User: The target is a DUF4440 domain-containing protein from Burkholderiales, possibly a single domain of it.

Target sequence: MAEPLQNVTALPSDLLAAMQARRQALLQMDLERIAPLLDESLRYTHSNGACEDKAGYLAALRRGDYRYHAIDEQPVQAWPLGDGFWTTGEVRMQAIVHGRERHMHNRFLGVWRRTPTGLCLAAYCATPLAAR

Starting nanobody sequence: QVQLQESGGGLVQAGGSLRLSCAASGRTFSTLNLGWYRQAPGKERELVATINSKGYPAYADSVRGRFTIARDNAKNTVYLQMNSLNPEDTAVYYCNARQLSENWSNAPTYWGQGTQVTVSS

The predicted pose of the binder on its target:
Amino acid sequence: MAEPLQNVTALPSDLLAAMQARRQALLQMDLERIAPLLDESLRYTHSNGACEDKAGYLAALRRGDYRYHAIDEQPVQAWPLGDGFWTTGEVRMQAIVHGRERHMHNRFLGVWRRTPTGLCLAAYCATPLAAR
Amino acid sequence: QVQLQESGGGLVQAGGSLRLSCAASGRTFSTLNLGWYRQAPGKERELVATINSKGYPAYADSVRGRFTIARDNAKNTVYLQMNSLNPEDTAVYYCNARQLSENWSNAPTYWGQGTQVTVSS
Repeated sequence: MAEPLQNVTALPSDLLAAMQARRQALLQMDLERIAPLLDESLRYTHSNGACEDKAGYLAALRRGDYRYHAIDEQPVQAWPLGDGFWTTGEVRMQAIVHGRERHMHNRFLGVWRRTPTGLCLAAYCATPLAAR
Repeated sequence: QVQLQESGGGLVQAGGSLRLSCAASGRTFSTLNLGWYRQAPGKERELVATINSKGYPAYADSVRGRFTIARDNAKNTVYLQMNSLNPEDTAVYYCNARQLSENWSNAPTYWGQGTQVTVSS
């Protein structure tokens, strides 16, 4: 087995659309669009190690703990996982986090589960890439 | 390119009010995220309030309930109404604009030059 399943240009279109919908909803703070993209079993681990379920994650966004101004996800790879996917890649972000400016560069791992309404994020973990 | 010009700062007694204005020129104002930050001498610049392109505001805990951010897209202006001022609010207040981006190389941030607010006891 010589090659990964796909890269950014070969990723399934429904996965790309779900990932883009999530980025756009976060940039606009559109909780009505964020919530249906999250699985009920969500475990979301931020790069500082804080972990939230779906209700906790949405509450943190509603409080204004995270305000994103730029979210650039590249590169991205995806692998089949049943009828869904797991993803890995890098993300660069400009955000206000707990009232402070942050420029973040993380490696992420995400799990997207297929549901009757589409792909939903079921797990997410971010690890900071080496700071300089 | 966006240029930002603050006005409305000054000296005010504790308990008083001021309204800051920030006029923007350049790119389409209605698509920007706007905000107010402040910096007292010897302290880090801190967020005061933001308002996104859809009009959703957010506030730092220290000002919630006392300050109101608003935007007027017809006048390309963002406002900060500051009520019940106390001496800890003394700072230079900066207007901020950010273009939302999915592309890191094109994620510009713009700042005004600042306006001084001084609250005397």

All structures and outcomes here are predictions from a structural model, plausible but untested by experiment.

Numbering the nanobody sequentially, the first mutant is Ala58Ser in CDR2, where alanine rests against target Arg67. Is binding gained or reduced?

Model: Neither; predicted binding is about unchanged. Serine hydrogen-bonds to the backbone of target Gly64 instead, apparently an even trade. The starting sequence remains the working design.

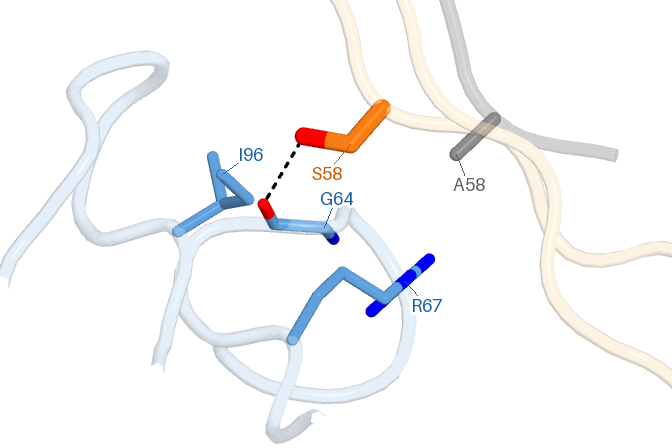
Ala58Ser near target Gly64, Arg67 and Ile96, with the old side chain gray, the new one orange and target residues blue. The close-ups each come from a single predicted structure, whose polar contacts are dashed; some don't hold up in repeat predictions, and the text doesn't count them.

User: Ser53 in CDR2 hydrogen-bonds to target Gln28. Does Ser53Asn compromise recognition?

Model: No, predicted recognition is essentially unaffected. Asparagine keeps that bond, so either small polar residue seems to serve, and binder Tyr56 gains a backbone hydrogen bond to target Arg67. Serine stays.

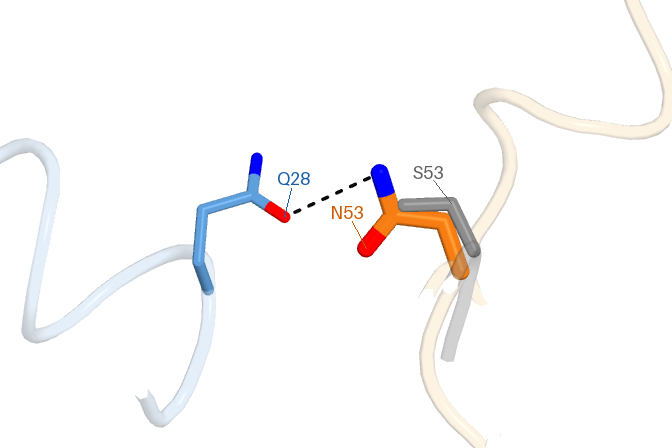
Ser53Asn beside target Gln28.

User: Thr109 in CDR3 only grazes target Gln94. Does Thr109Leu do anything to binding?

Model: Yes, it is predicted to weaken it, and the mutant has no reliable pose. So faint a contact doesn't explain the loss. Threonine stays.

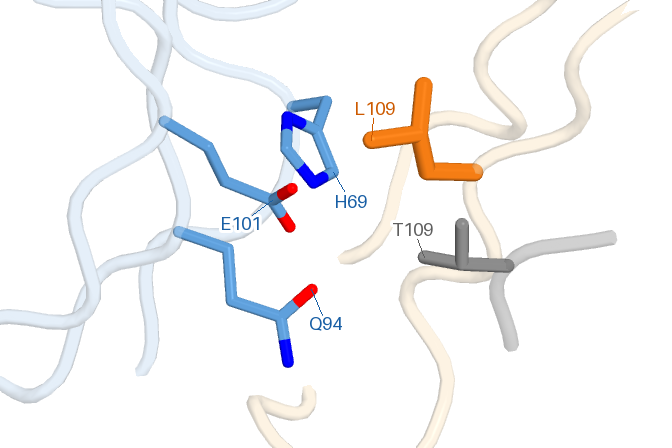
Thr109Leu with target His69, Gln94 and Glu101.

User: Ser101 in CDR3 forms backbone-to-backbone hydrogen bonds with target His69 and Ile71. Is Ser101Thr likely to strengthen binding?

Model: No, it's probably neutral. Threonine keeps both bonds and adds contact with target Ala70, evidently to little benefit. It isn't adopted.

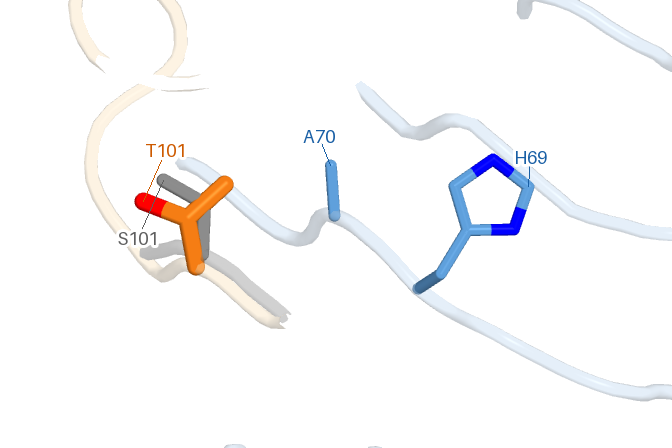
Ser101Thr beside target His69 and Ala70.

User: At that same backbone-paired serine, is binding gained or reduced with Ser101Asn?

Model: Greatly reduced, the model predicts, leaving no dependable pose. Asparagine reaches farther than serine or threonine and may not fit where the backbones meet. Serine is kept.

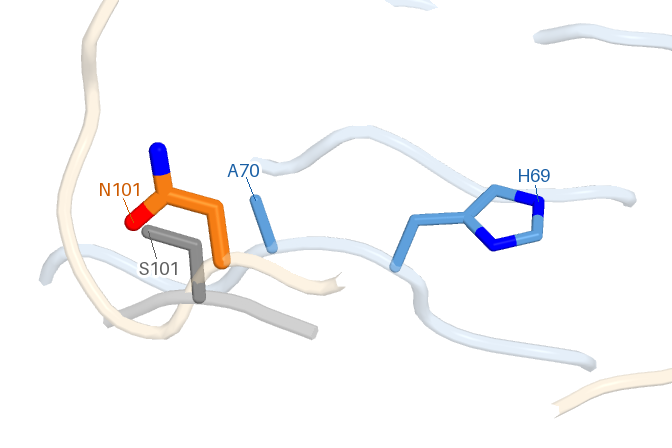
Ser101Asn beside target His69 and Ala70.

User: In CDR2, Ala58 touches target Arg67, while Tyr59 has no lasting contact. Do Ala58Val and Tyr59Trp together compromise recognition?

Model: No, predicted recognition improves, and this becomes the working design. Valine lies against target Gly64 and Arg67, and tryptophan brushes target Gly99. Binder Tyr56 gains a backbone hydrogen bond to target Arg67, while binder Asn52 loses its bond to the target's Gln28 backbone. Added nonpolar contact may help, but neither replacement can be credited alone.

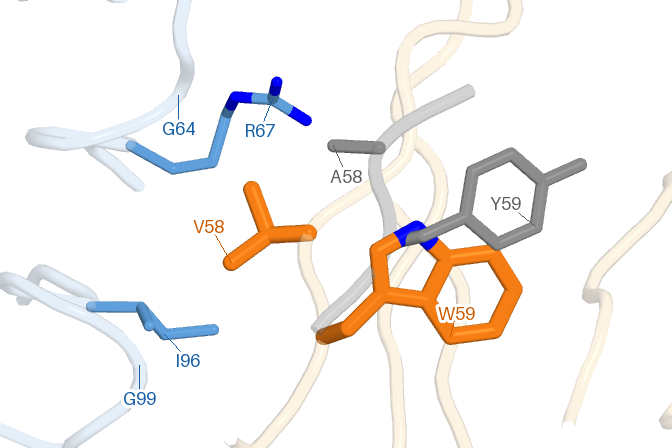
Ala58Val and Tyr59Trp with target Gly64, Arg67, Ile96 and Gly99.

User: Pro57 in CDR2 skims target Arg67. Arg98 in CDR3 leans on target His69, hydrogen-bonds to Gln94 and forms a salt bridge with Glu101. Does Pro57Glu with Arg98Tyr do anything to binding?

Model: Yes, it sharply weakens predicted binding, and no convincing pose emerges. Tyrosine cannot form the salt bridge, and removing proline may loosen CDR2, but the effects can't be separated. Both are dropped.

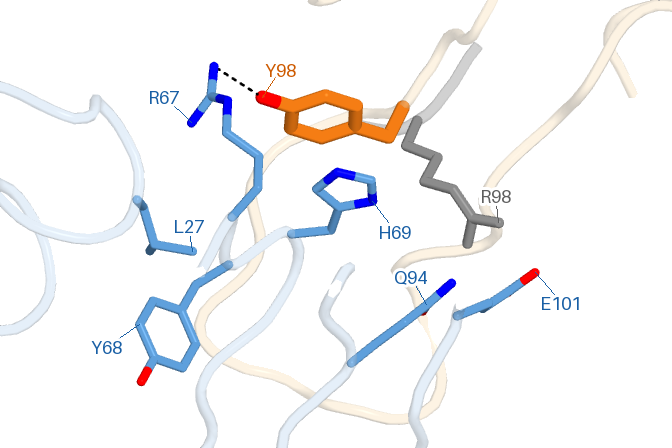
Arg98Tyr with target Leu27, Arg67, Tyr68, His69, Gln94 and Glu101.

User: Tyr56 in CDR2 has that backbone hydrogen bond to target Arg67. Is Tyr56Lys likely to strengthen binding?

Model: No, probably neutral. The bond survives, suggesting the aromatic ring isn't needed. The working design stands.

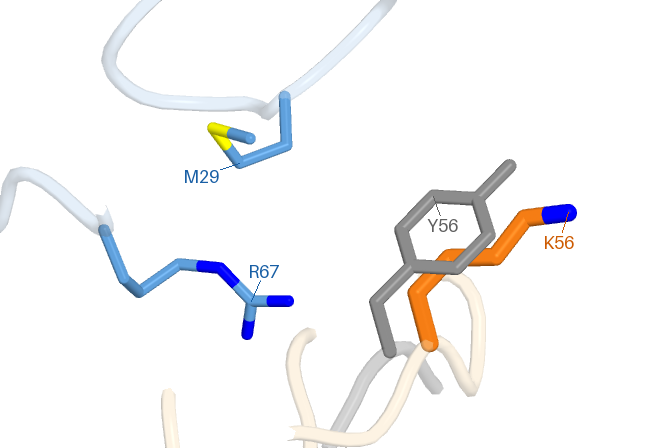
Tyr56Lys near target Met29 and Arg67.

User: Is binding gained or reduced if that tyrosine undergoes Tyr56Glu instead?

Model: Gained, by prediction, so glutamate joins the working design. The backbone bond persists, binder Lys54 gains a hydrogen bond to the target's Met29 backbone, and binder Asn33 loses one to target His69. Negative charge may suit the neighborhood of Arg67, although no salt bridge appears and lysine carried no evident penalty.

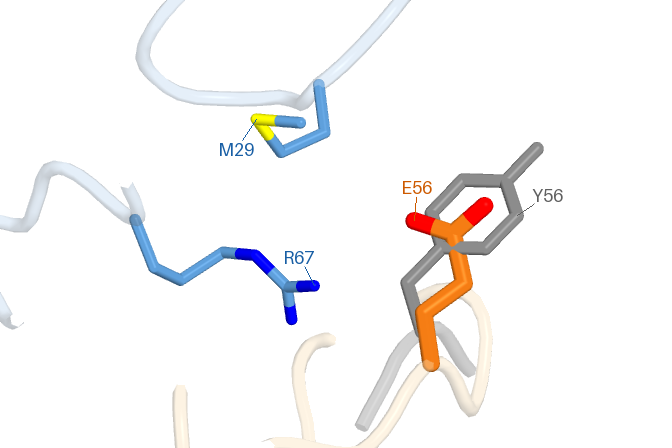
Tyr56Glu near target Met29 and Arg67.

User: Arg98 now hydrogen-bonds to target His69 and Gln94, lies against His69 and pairs with Glu101. Does Arg98Asn compromise recognition?

Model: Yes, predicted recognition suffers. Asparagine keeps only the packing against His69, and the nanobody shifts. Binder Leu47 leaves target Ile96 and Gly99, and binder Lys54 loses target Met29 and approaches the like-charged target Arg33. New contacts, from binder Tyr37 to target Ile96 and binder Asn52 to target Gln28, don't compensate. Arginine's reach and charge probably anchor the pose, and it stays.

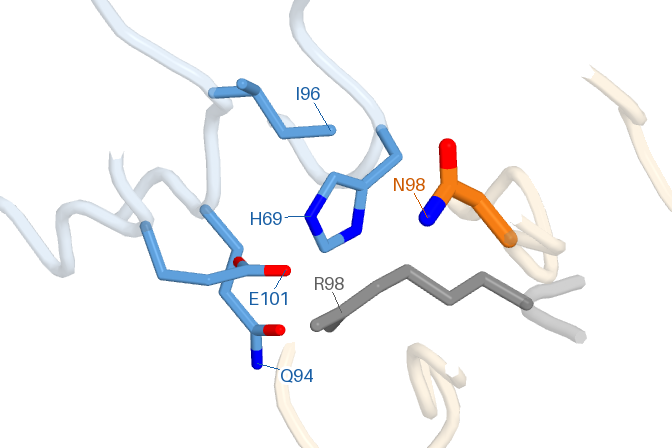
Arg98Asn with target His69, Gln94, Ile96 and Glu101.

User: Leu100 in CDR3 nestles against target Leu27 and His69. Does Leu100Val do anything to binding?

Model: Not really; it's predicted to be neutral. Valine touches both, so a smaller hydrophobic residue seems sufficient. Binder Asn33 regains its hydrogen bond to target His69, while binder Arg98 loses its own and binder Glu56 loses its bond to target Arg67. Leucine remains.

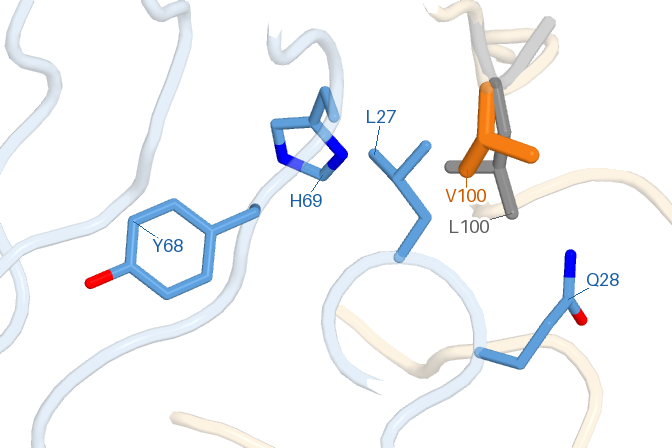
Leu100Val with target Leu27, Gln28, Tyr68 and His69.

User: Asn33 in CDR1 sits against target His69. Is Asn33His likely to strengthen binding?

Model: No, it probably weakens it severely, with no trustworthy pose. The bulkier ring may crowd His69, which binder Arg98 and Leu100 already contact. The mutant is discarded.

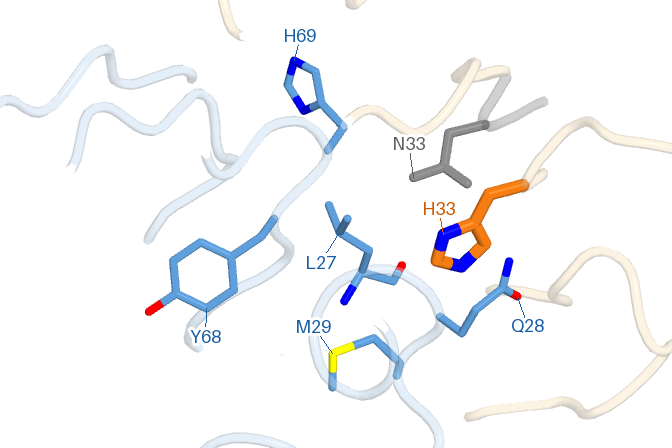
Asn33His with target Leu27, Gln28, Met29, Tyr68 and His69.

User: Back at Arg98, which engages target His69, Gln94 and Glu101, is binding gained or reduced with Arg98Thr?

Model: Heavily reduced in the prediction, and the pose becomes uncertain. Like asparagine, threonine is short and uncharged, so it presumably cannot stand in for the link to Glu101. Arginine is retained.

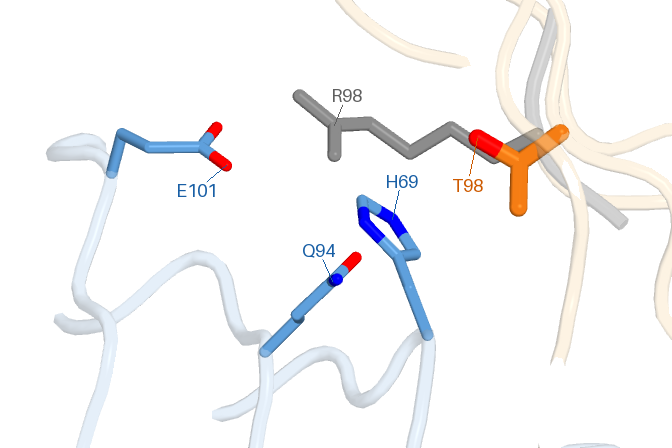
Arg98Thr laid onto the working design's pose, with target His69, Gln94 and Glu101.

User: Asn103 in CDR3 makes only glancing contact with target Asp72. Does Asn103Lys compromise recognition?

Model: Yes, predicted recognition is compromised. Despite the opposite charges, lysine also just grazes Asp72. Binder Lys54 and Glu56 lose their hydrogen bonds to target Met29 and Arg67, which the local contact doesn't explain. Asparagine stays.

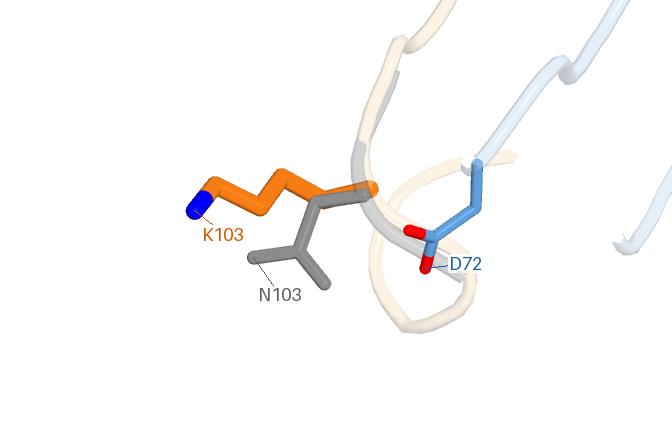
Asn103Lys beside target Asp72.

User: Pro57 lightly touches target Arg67. Glu102 in CDR3 lies against a target helix, forming a salt bridge with Arg23 and a hydrogen bond to Gln24. Does Pro57Val with Glu102Ser do anything to binding?

Model: Yes, predicted binding falls steeply, without a settled pose. Serine lacks glutamate's charge and reach, a plausible cause, but the proline replacement could also be responsible. Neither is kept.

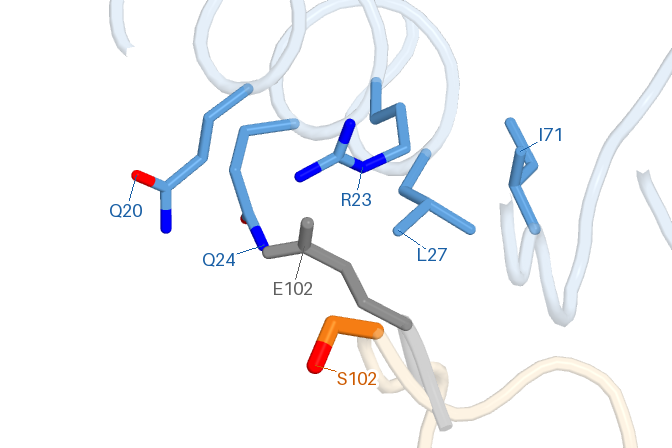
Glu102Ser laid onto the working design's pose, with target Gln20, Arg23, Gln24, Leu27 and Ile71.

User: Trp104 in CDR3 covers target Asp72, Arg92, Met93, Gln94 and His103, and makes a backbone hydrogen bond to Asp72. Is Trp104Ile likely to strengthen binding?

Model: Yes, likely, and isoleucine enters the working design. It keeps the backbone bond and packs against Asp72, Arg92 and Gln94, while binder Arg98 loses its hydrogen bond to target His69. Fewer contacts don't explain a gain, though a compact, branched side chain may sit more easily on these strands.

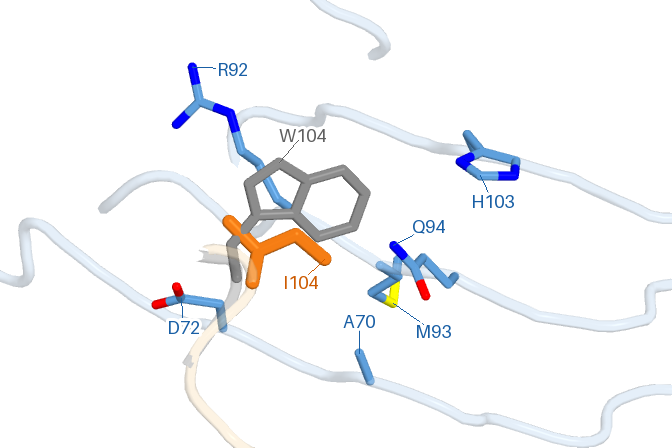
Trp104Ile with target Ala70, Asp72, Arg92, Met93, Gln94 and His103.

User: Ser101 still pairs with the backbone of target His69 and Ile71. Is binding gained or reduced with Ser101Gly?

Model: Reduced, according to the model. Both bonds remain, but binder Val58 loses contact with target Gly64. Glycine may make the loop too flexible, so this position seems to favor a small side chain over none. Serine stays.

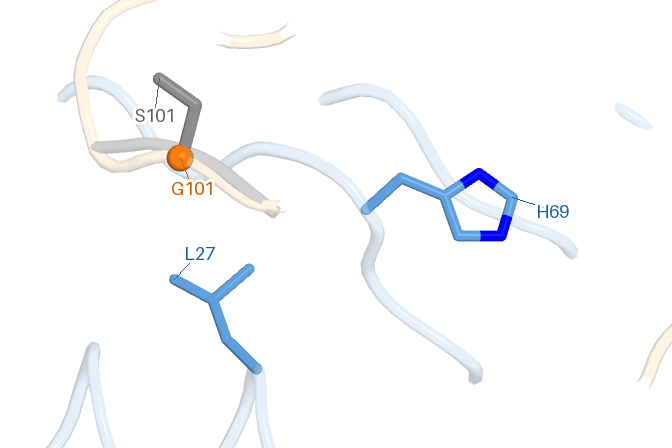
Ser101Gly near target Leu27 and His69.

User: Asn33 now only brushes target Tyr68 and His69. Does Asn33Ser compromise recognition?

Model: No, predicted recognition improves, and the replacement is kept. Serine makes no persistent target contact. Given the loss with histidine, the benefit may come from leaving room around His69.

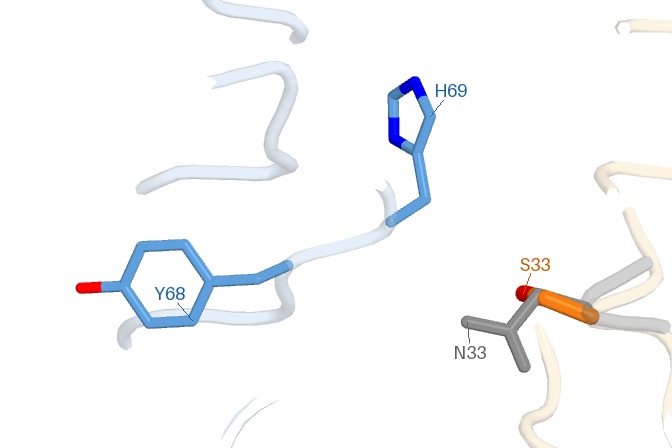
Asn33Ser near target Tyr68 and His69.

User: Which design comes out best, and what does this target want from a binder?

Model: The best carries Asn33Ser, Tyr56Glu, Ala58Val, Tyr59Trp and Trp104Ile. It is predicted to bind far better than the start, with a confidently modelled interface.

Final sequence: QVQLQESGGGLVQAGGSLRLSCAASGRTFSTLSLGWYRQAPGKERELVATINSKGEPVWADSVRGRFTIARDNAKNTVYLQMNSLNPEDTAVYYCNARQLSENISNAPTYWGQGTQVTVSS

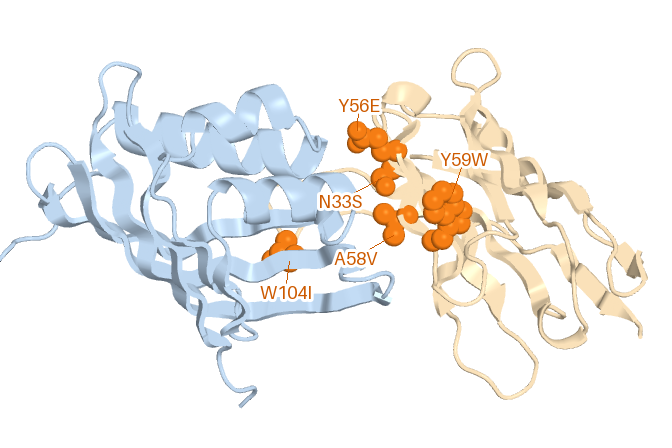
The final complex, with the target pale blue, the nanobody pale orange and side chains that differ from the start as orange spheres.

The predictions favor a CDR3 held along the target's His69 to Asp72 strand by backbone bonds from binder positions 101 and 104, with serine or threonine at 101 and isoleucine over tryptophan at 104. They favor arginine at 98, pairing with target Glu101, and leucine or valine at 100, against target Leu27 and His69. Binder Glu102 pairs with target Arg23, though it was never replaced alone.

In CDR2, they favor glutamate at 56 and valine at 58 beside target Arg67, the valine together with Trp59, while binder Lys54 bonds to the target's Met29 backbone. In the framework, Tyr37 hydrogen-bonds to target Glu101, and Leu47 covers target Ile96 and Gly99. In CDR1, position 33 is best kept small.

The predictions disfavor giving up the binder's Arg98, or placing histidine at 33, asparagine or glycine at 101, lysine at 103 or leucine at 109. Replacing Pro57 also calls for caution, since both double mutants that did so fared much worse.